Side-chain substitutions in a minibinder against acylphosphatase

The target is a bacterial acylphosphatase, a small enzyme that hydrolyzes acyl phosphates. Its sequence is: MVKKRMKIRIYGRVQGVSYRFEARTMARYLGVKGLVKNMADGSVYAEAEAGEKALGGFVSWCRKGPDFARVERVETEEMPVQGDDVFDIKL

The binding site spans one helix and the neighboring loops and strand. The starting design is an 86-residue minibinder: MLKEAILPVEVNGKKYTLAVLMMKDGESYEIGMDYLYNVPDLEEILEKILKELEEVQEESEKLGGDKEAVLKLYDDFVEKVKKIIQ

A model of the two together, with the target as the first chain:
């Protein structure tokens, strides 16, 4: 089982629209571990750790977001695996 | 997601949103909020709402898996938030 970890930055109207909570729900469904938080510049930041298929699904969802979100840009970059056991919402 | 209220907030001519949510958490239920961070215009409003949310979350924990009771708590909280924001 080869795990990868991605850092993901989501720009747009993405705070105050349940993005972090829906991301957690999607991550749990896909078996993705990591974190999601709101950033001071209005963006959402996530880290996702899983196998390639689950990661692809999660990133695809991030480009869509919740219904009230307007996702304008998603940036991704691979990072070292950290071995998370859960997916958490962070402050 | 069991319930969600997306509420508009207008301060100083600028429009924002905040979300009030009820979700299943294992055998119990969670009430939470999503809102913009680090926005000075929202600080006073958010301070009031977050104080209410803390109390609501403590009560929700006591209610545990009583879905109907938590749902009423959620509905009451949403109405309080609506009054605070206008």
């Amino acid at each position: 089982m080869v795990k990868k970890r991605m850092k993901i930055r989501i720009y747009g109207r993405v705070q105050g629209v349940s993005y972090r909570f829906e991301a957690r729900t999607m991550a749990r469904y896909l078996g993705v571990k990591g974190l999601v938080k709101n950033m001071a510049d209005g963006s959402v930041y996530a880290e996702a750790e899983a196998g390639e298929k689950a990661l692809g699904g999660f990133v695809s969802w991030c480009r869509k977001g919740p219904d009230f979100a307007r996702v304008e840009r998603v940036e991704t970059e691979e990072m070292p695996v950290q071995g998370d056991d859960v997916f958490d919402i962070k402050l | 997601m069991l319930k969600e209220a997306i509420l508009p907030v207008e301060v100083n001519g600028k429009k924002y949103t905040l979300a009030v949510l009820m979700m299943k958490d294992g055998e119990s239920y969670e009430i939470g909020m999503d809102y913009l961070y680090n926005v000075p215009d929202l600080e006073e409003i958010l301070e009031k709402i977050l104080k209410e949310l803390e109390e609501v979350q403590e009560e929700s924990e006591k209610l545990g898996g009583d879905k109907e009771a938590v749902l009423k708590l959620y509905d009451d909280f949403v109405e309080k938030v609506k009054k605070i924001i206008q």

All structures and binding effects here are model predictions, not experimental findings.

On the target, a loop from V14 to S18 leads into a helix carrying Y19, R20, F21, E22 and R24. N38, M39, A40, P66 and F68 complete the site. The binder meets it with three strands and a loop. Each design below is made from, and compared with, the working design, meaning the best so far.

The first design combines A19H and M23Q on the binder's second strand, where A19 rests against target V17 and S18, and M23 against target F21. Predicted affinity is severely compromised. The model cannot place this binder reliably, so crowding at 19 and lost hydrophobic contact at 23 are only possible causes.

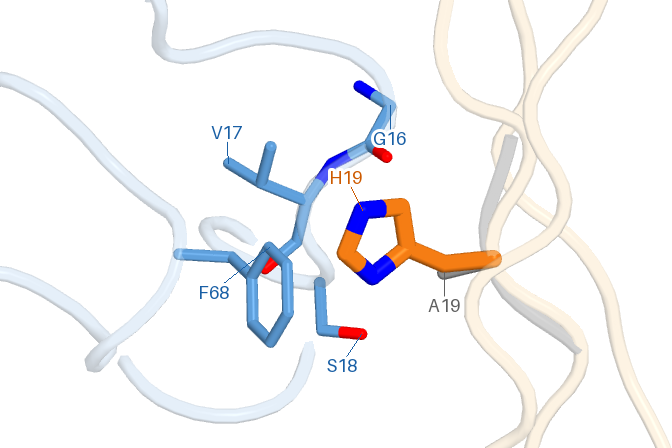
A19H overlaid on the earlier pose near target G16, V17, S18 and F68, with the old side chain gray, the new one orange and target residues blue. Each close-up shows one of several predicted models, with close polar atoms joined by dashes; a bond that most other predictions lack is treated as absent in the text.

Next come M33Q and D34I on the third strand. M33 only grazes target R20 and F21. D34 hydrogen-bonds to the target backbone at G16, V17 and S18 and to N38, and forms a salt bridge with R20. The prediction is a large regression, with no dependable pose. Isoleucine's side chain can make none of those polar bonds, which makes it the likelier cause, though it is not tested alone.

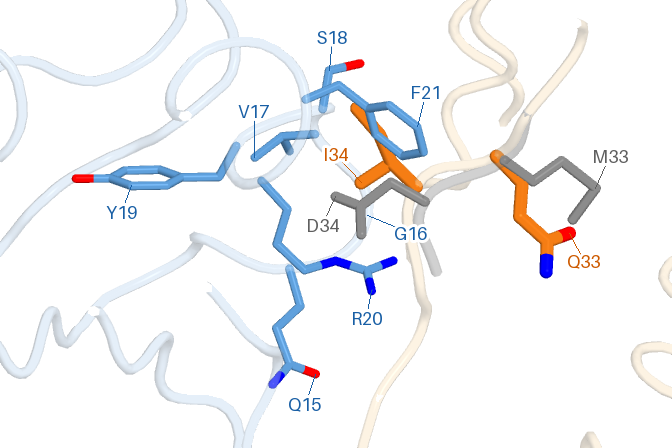
D34I and M33Q overlaid on the earlier pose, beside target Q15 through F21.

I6M and A19T change a first-strand residue lying against target F68 and the alanine against target V17 and S18. Computed affinity is reduced. The binding geometry is uncertain, and either change of shape could disturb the fit.

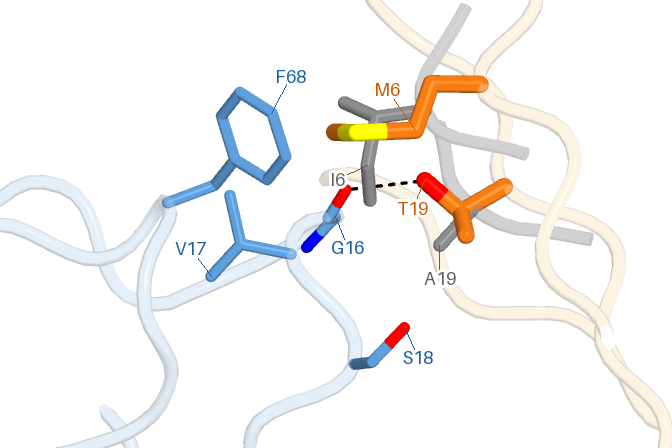
I6M and A19T near target G16, V17, S18 and F68.

M33Y puts an aromatic ring where methionine brushes target R20 and F21. Predicted recognition is poorer than in the working design. No reliable pose emerges to explain why.

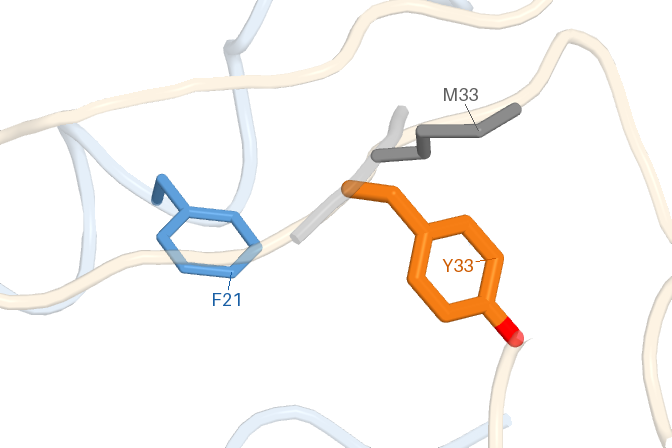
M33Y beside target F21.

M1L and Y35H alter two loop residues. M1 lightly touches target F21 and E22, while the backbone of Y35 hydrogen-bonds to target N38. Modelled affinity is compromised. The pose is unsettled, and since histidine could keep a backbone bond, the old contacts offer no clear reason.

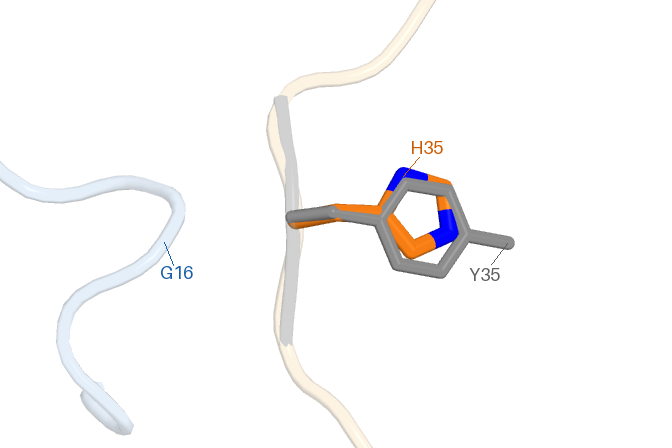
Y35H near target G16.

A19R changes only the alanine facing target V17 and S18. It is predicted to fall far behind the working design. There is no trustworthy pose, but a long, charged side chain probably cannot fit where a methyl group sits.

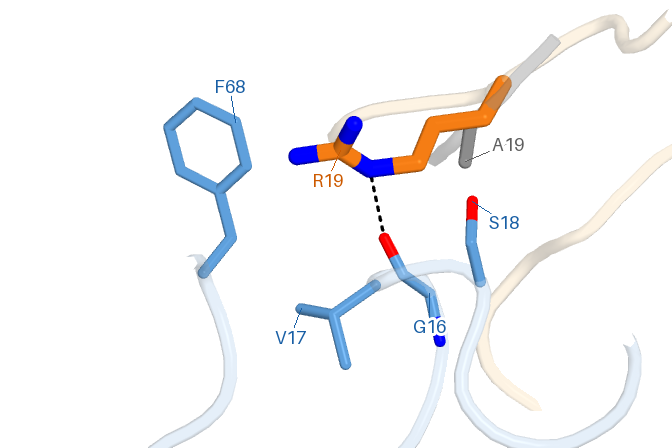
A19R near target G16, V17, S18 and F68.

E30F replaces the third-strand glutamate that forms a salt bridge with target R24. Expected affinity is greatly reduced. The model finds no convincing placement, plausibly because a neutral ring cannot supply the charge that pairs with arginine.

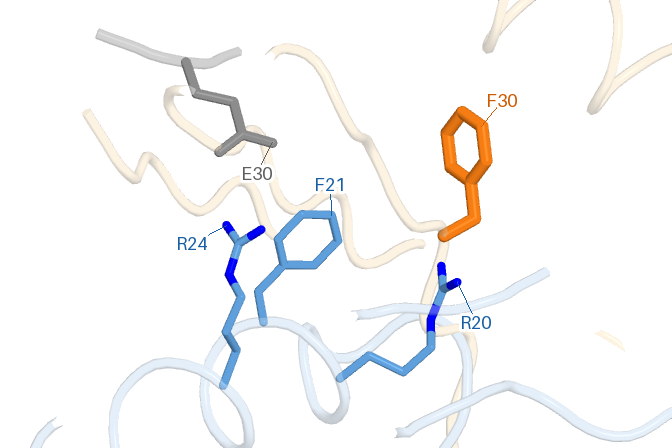
E30F overlaid on the earlier pose near target R20, F21 and R24.

E30S exchanges the same partner of target R24 for a small polar residue. Predicted recognition is far poorer, again without a reliable pose. Similar losses with a large and a small residue point to the missing charge more than to size.

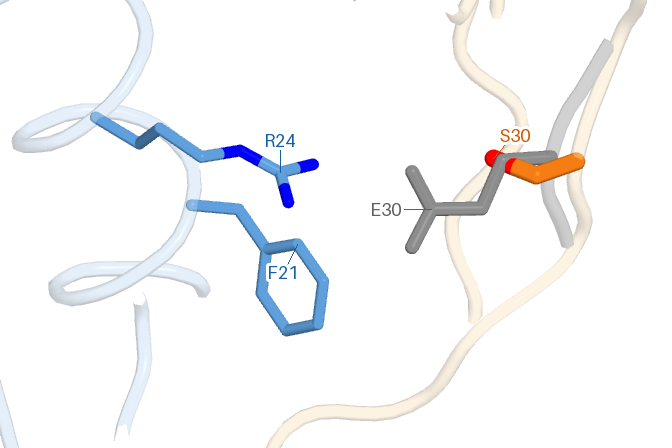
E30S overlaid on the earlier pose near target F21 and R24.

A19I comes with L36Y, changing the contact with target V17 and S18 and a loop leucine resting on target Q15. Affinity is predicted to suffer. The pose is doubtful, and although the result fits limited room at 19, the tyrosine may also contribute.

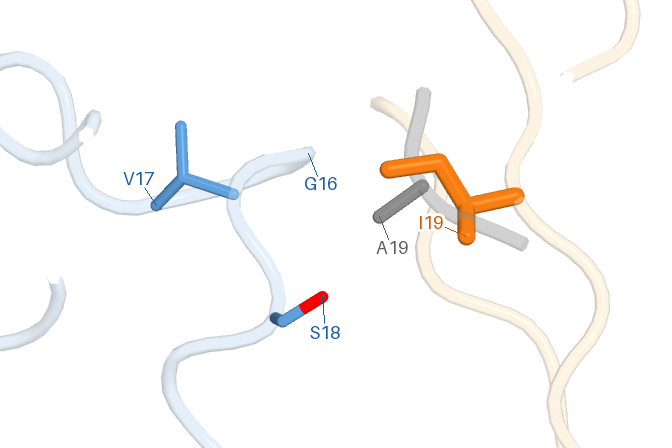
A19I near target G16, V17 and S18.

M33W and Y37T follow. M33 skims target R20 and F21, while Y37 hydrogen-bonds to target R20, lies against N38 and L91, and bonds to Q15 through its own backbone. The computed result is a regression. Without a dependable structure, added bulk at 33 and lost packing at 37 both remain possible causes.

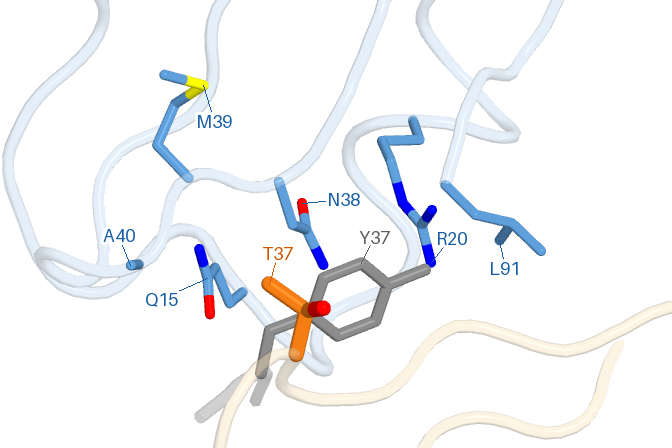
Y37T among target Q15, R20, N38, M39, A40 and L91.

M33F places phenylalanine at that marginal contact with target R20 and F21. Predicted affinity is essentially unchanged. The ring touches both residues as lightly as methionine does, apparently adding little. The starting sequence remains the working design.

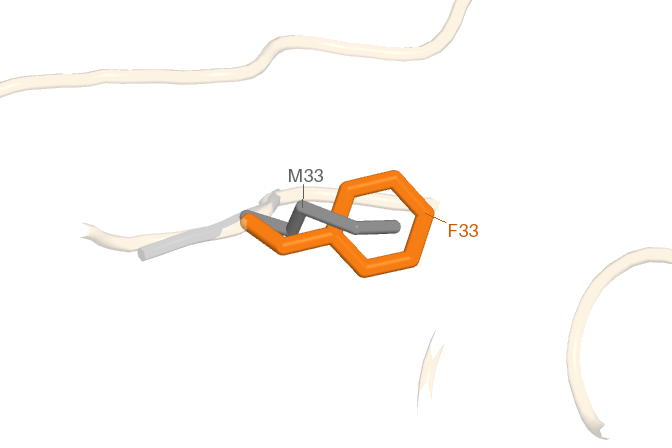
M33F, with no target residue close enough to be drawn.

E4K reverses a charge on the first strand, where E4 hydrogen-bonds to target S18 but sits near the negative target E22. Predicted recognition is greatly improved. K4 forms a salt bridge with E22, and turning repulsion into attraction probably outweighs the loss of both the S18 bond and the hydrogen bond from binder Y37 to target R20. This becomes the working design.

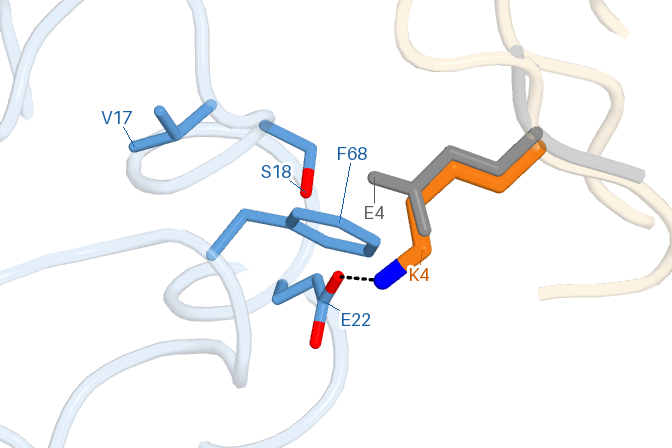
E4K near target V17, S18, E22 and F68.

L21M and E43K pair a second-strand residue lying against target S18 and F21 with a helix residue that makes no consistent target contact. The model predicts an improvement, and both substitutions are carried forward. M21 keeps the same partners, and K43 also lacks a lasting contact. Flexible methionine may fit better, or the change in overall charge may help, but the two effects cannot be separated.

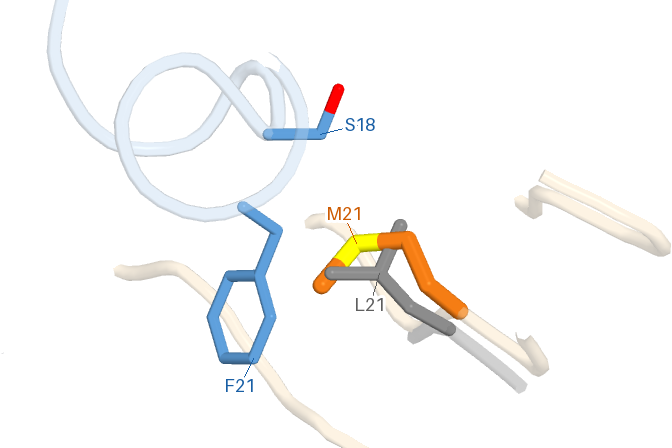
L21M beside target S18 and F21.

K4E puts glutamate back in place of the lysine paired with target E22. Computed affinity drops sharply. The hydrogen bond to target S18 returns, but so do the neighboring like charges, and binder I6 loses a contact it makes with target V17 in the working design. Charge pairing appears to matter more here than the hydrogen bond.

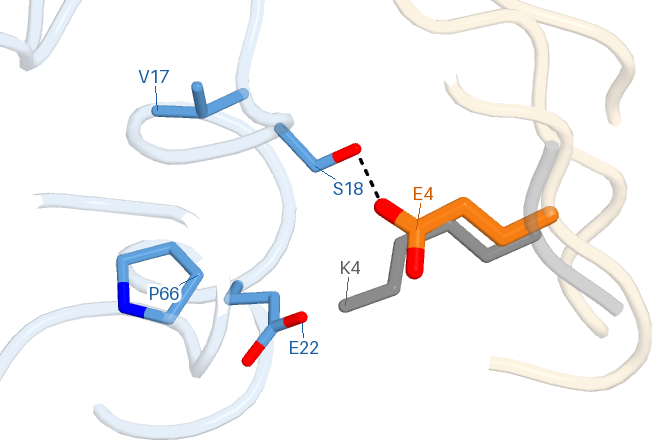
K4E near target V17, S18, E22 and P66.

L36P changes the loop leucine that leans on target Q15. Modelled recognition improves, and the proline joins the working design. P36 only brushes target Q15 and G16, so contacts do not explain the gain. Proline restricts backbone motion and may steady the loop from which binder Y35 and Y37 hydrogen-bond to the target.

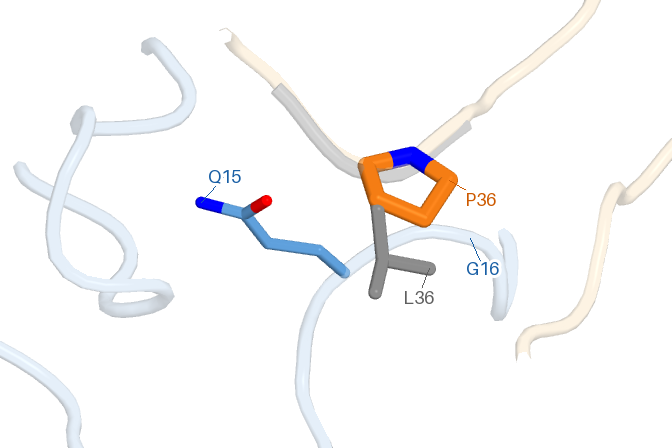
L36P beside target Q15 and G16.

L18S and M21Y both lie on the second strand, where L18 grazes target G16 and M21 sits against target S18 and F21. Predicted affinity is severely compromised. The new serine still grazes G16, while Y21 keeps only F21. Binder K4, T17 and A19 gain hydrogen bonds to target S18, Q15 and G16, respectively. However, binder I6 and A19 lose their packing against target V17 and S18, respectively, and D34 loses its bond to target N38. The tyrosine may shift the interface, or the serine may weaken the binder's fold.

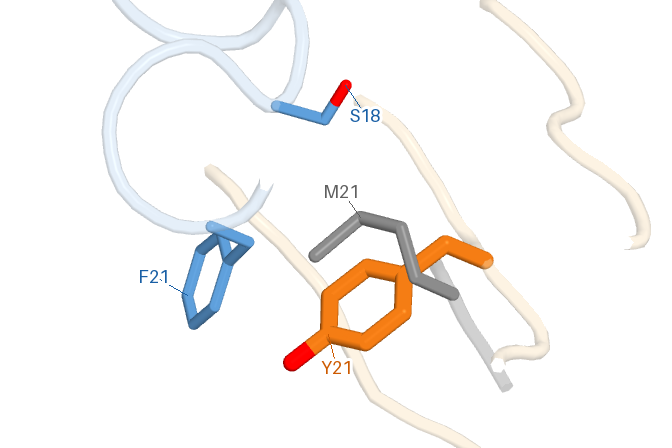
M21Y beside target S18 and F21.

M33W now appears alone, at the methionine that skims target R20 and F21. It is a predicted step back from the working design. Tryptophan makes the same faint contacts, leaving the loss unexplained. With phenylalanine tolerated earlier and tyrosine not, extra size or a polar group on the ring may be the difficulty.

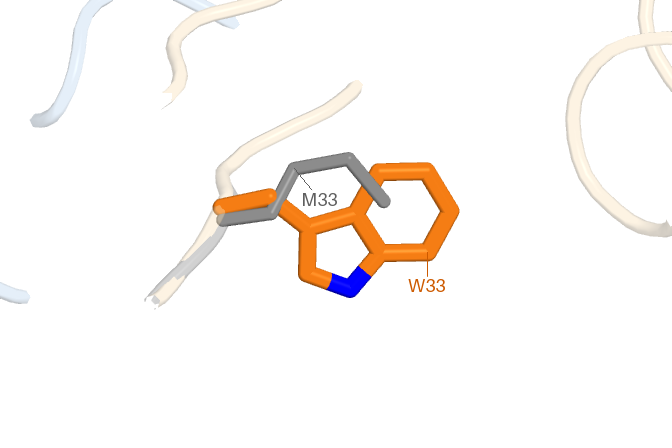
M33W, with no target residue close enough to be drawn.

K4A trims the lysine that pairs with target E22 to a methyl group. Expected affinity is greatly reduced. A4 makes no persistent target contact. Because alanine brings no repulsion, this suggests that the salt bridge is valuable in itself.

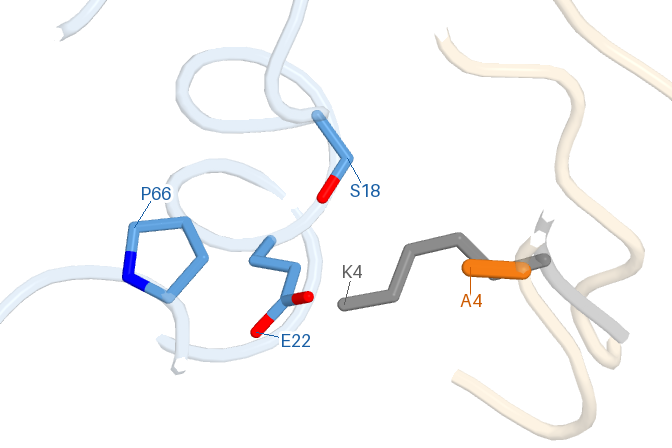
K4A near target S18, E22 and P66.

E30I puts a branched hydrophobic residue in place of the glutamate paired with target R24. Predicted recognition is poorer. I30 holds no stable contact with the target, and the lost salt bridge is again the likely cause.

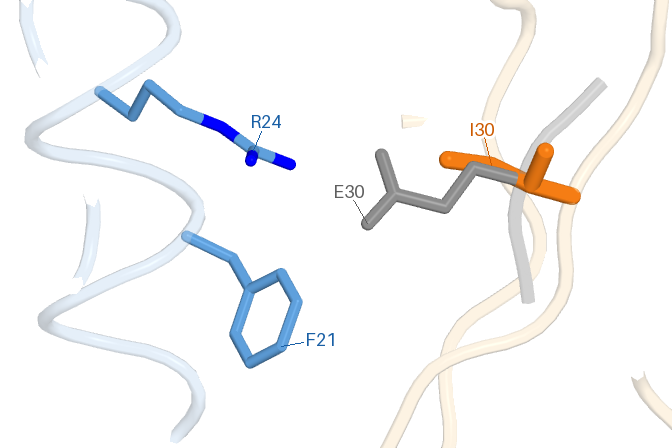
E30I near target F21 and R24.

The best design of the series carries E4K, L21M, L36P and E43K. It has a confidently modelled interface and is predicted to bind far better than the start. Its sequence is: MLKKAILPVEVNGKKYTLAVMMMKDGESYEIGMDYPYNVPDLKEILEKILKELEEVQEESEKLGGDKEAVLKLYDDFVEKVKKIIQ

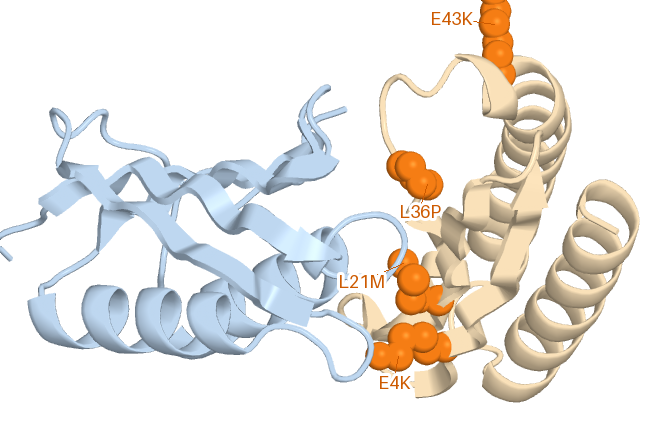
The final complex, with the target pale blue, the binder pale orange and side chains that differ from the start as orange spheres.

Against this target, the predictions favor complementary charges: lysine at binder position 4 facing target E22, and glutamate at 30 facing target R24. They also favor keeping aspartate at 34, which bonds to the target backbone from G16 to Y19 and to R20 and N38, although its only replacement comes paired with another substitution.

Around these polar anchors, the favored design has a small alanine at 19 against target V17 and S18, isoleucine at 6 against V17 and F68, and methionines at 21 and 23 against F21. In the binder's loop, the predictions prefer proline to leucine at 36, between the tyrosines whose backbones bond to target N38 and Q15. They argue against glutamate or alanine at 4, uncharged residues at 30, larger side chains at 19, and tyrosine or tryptophan at 33.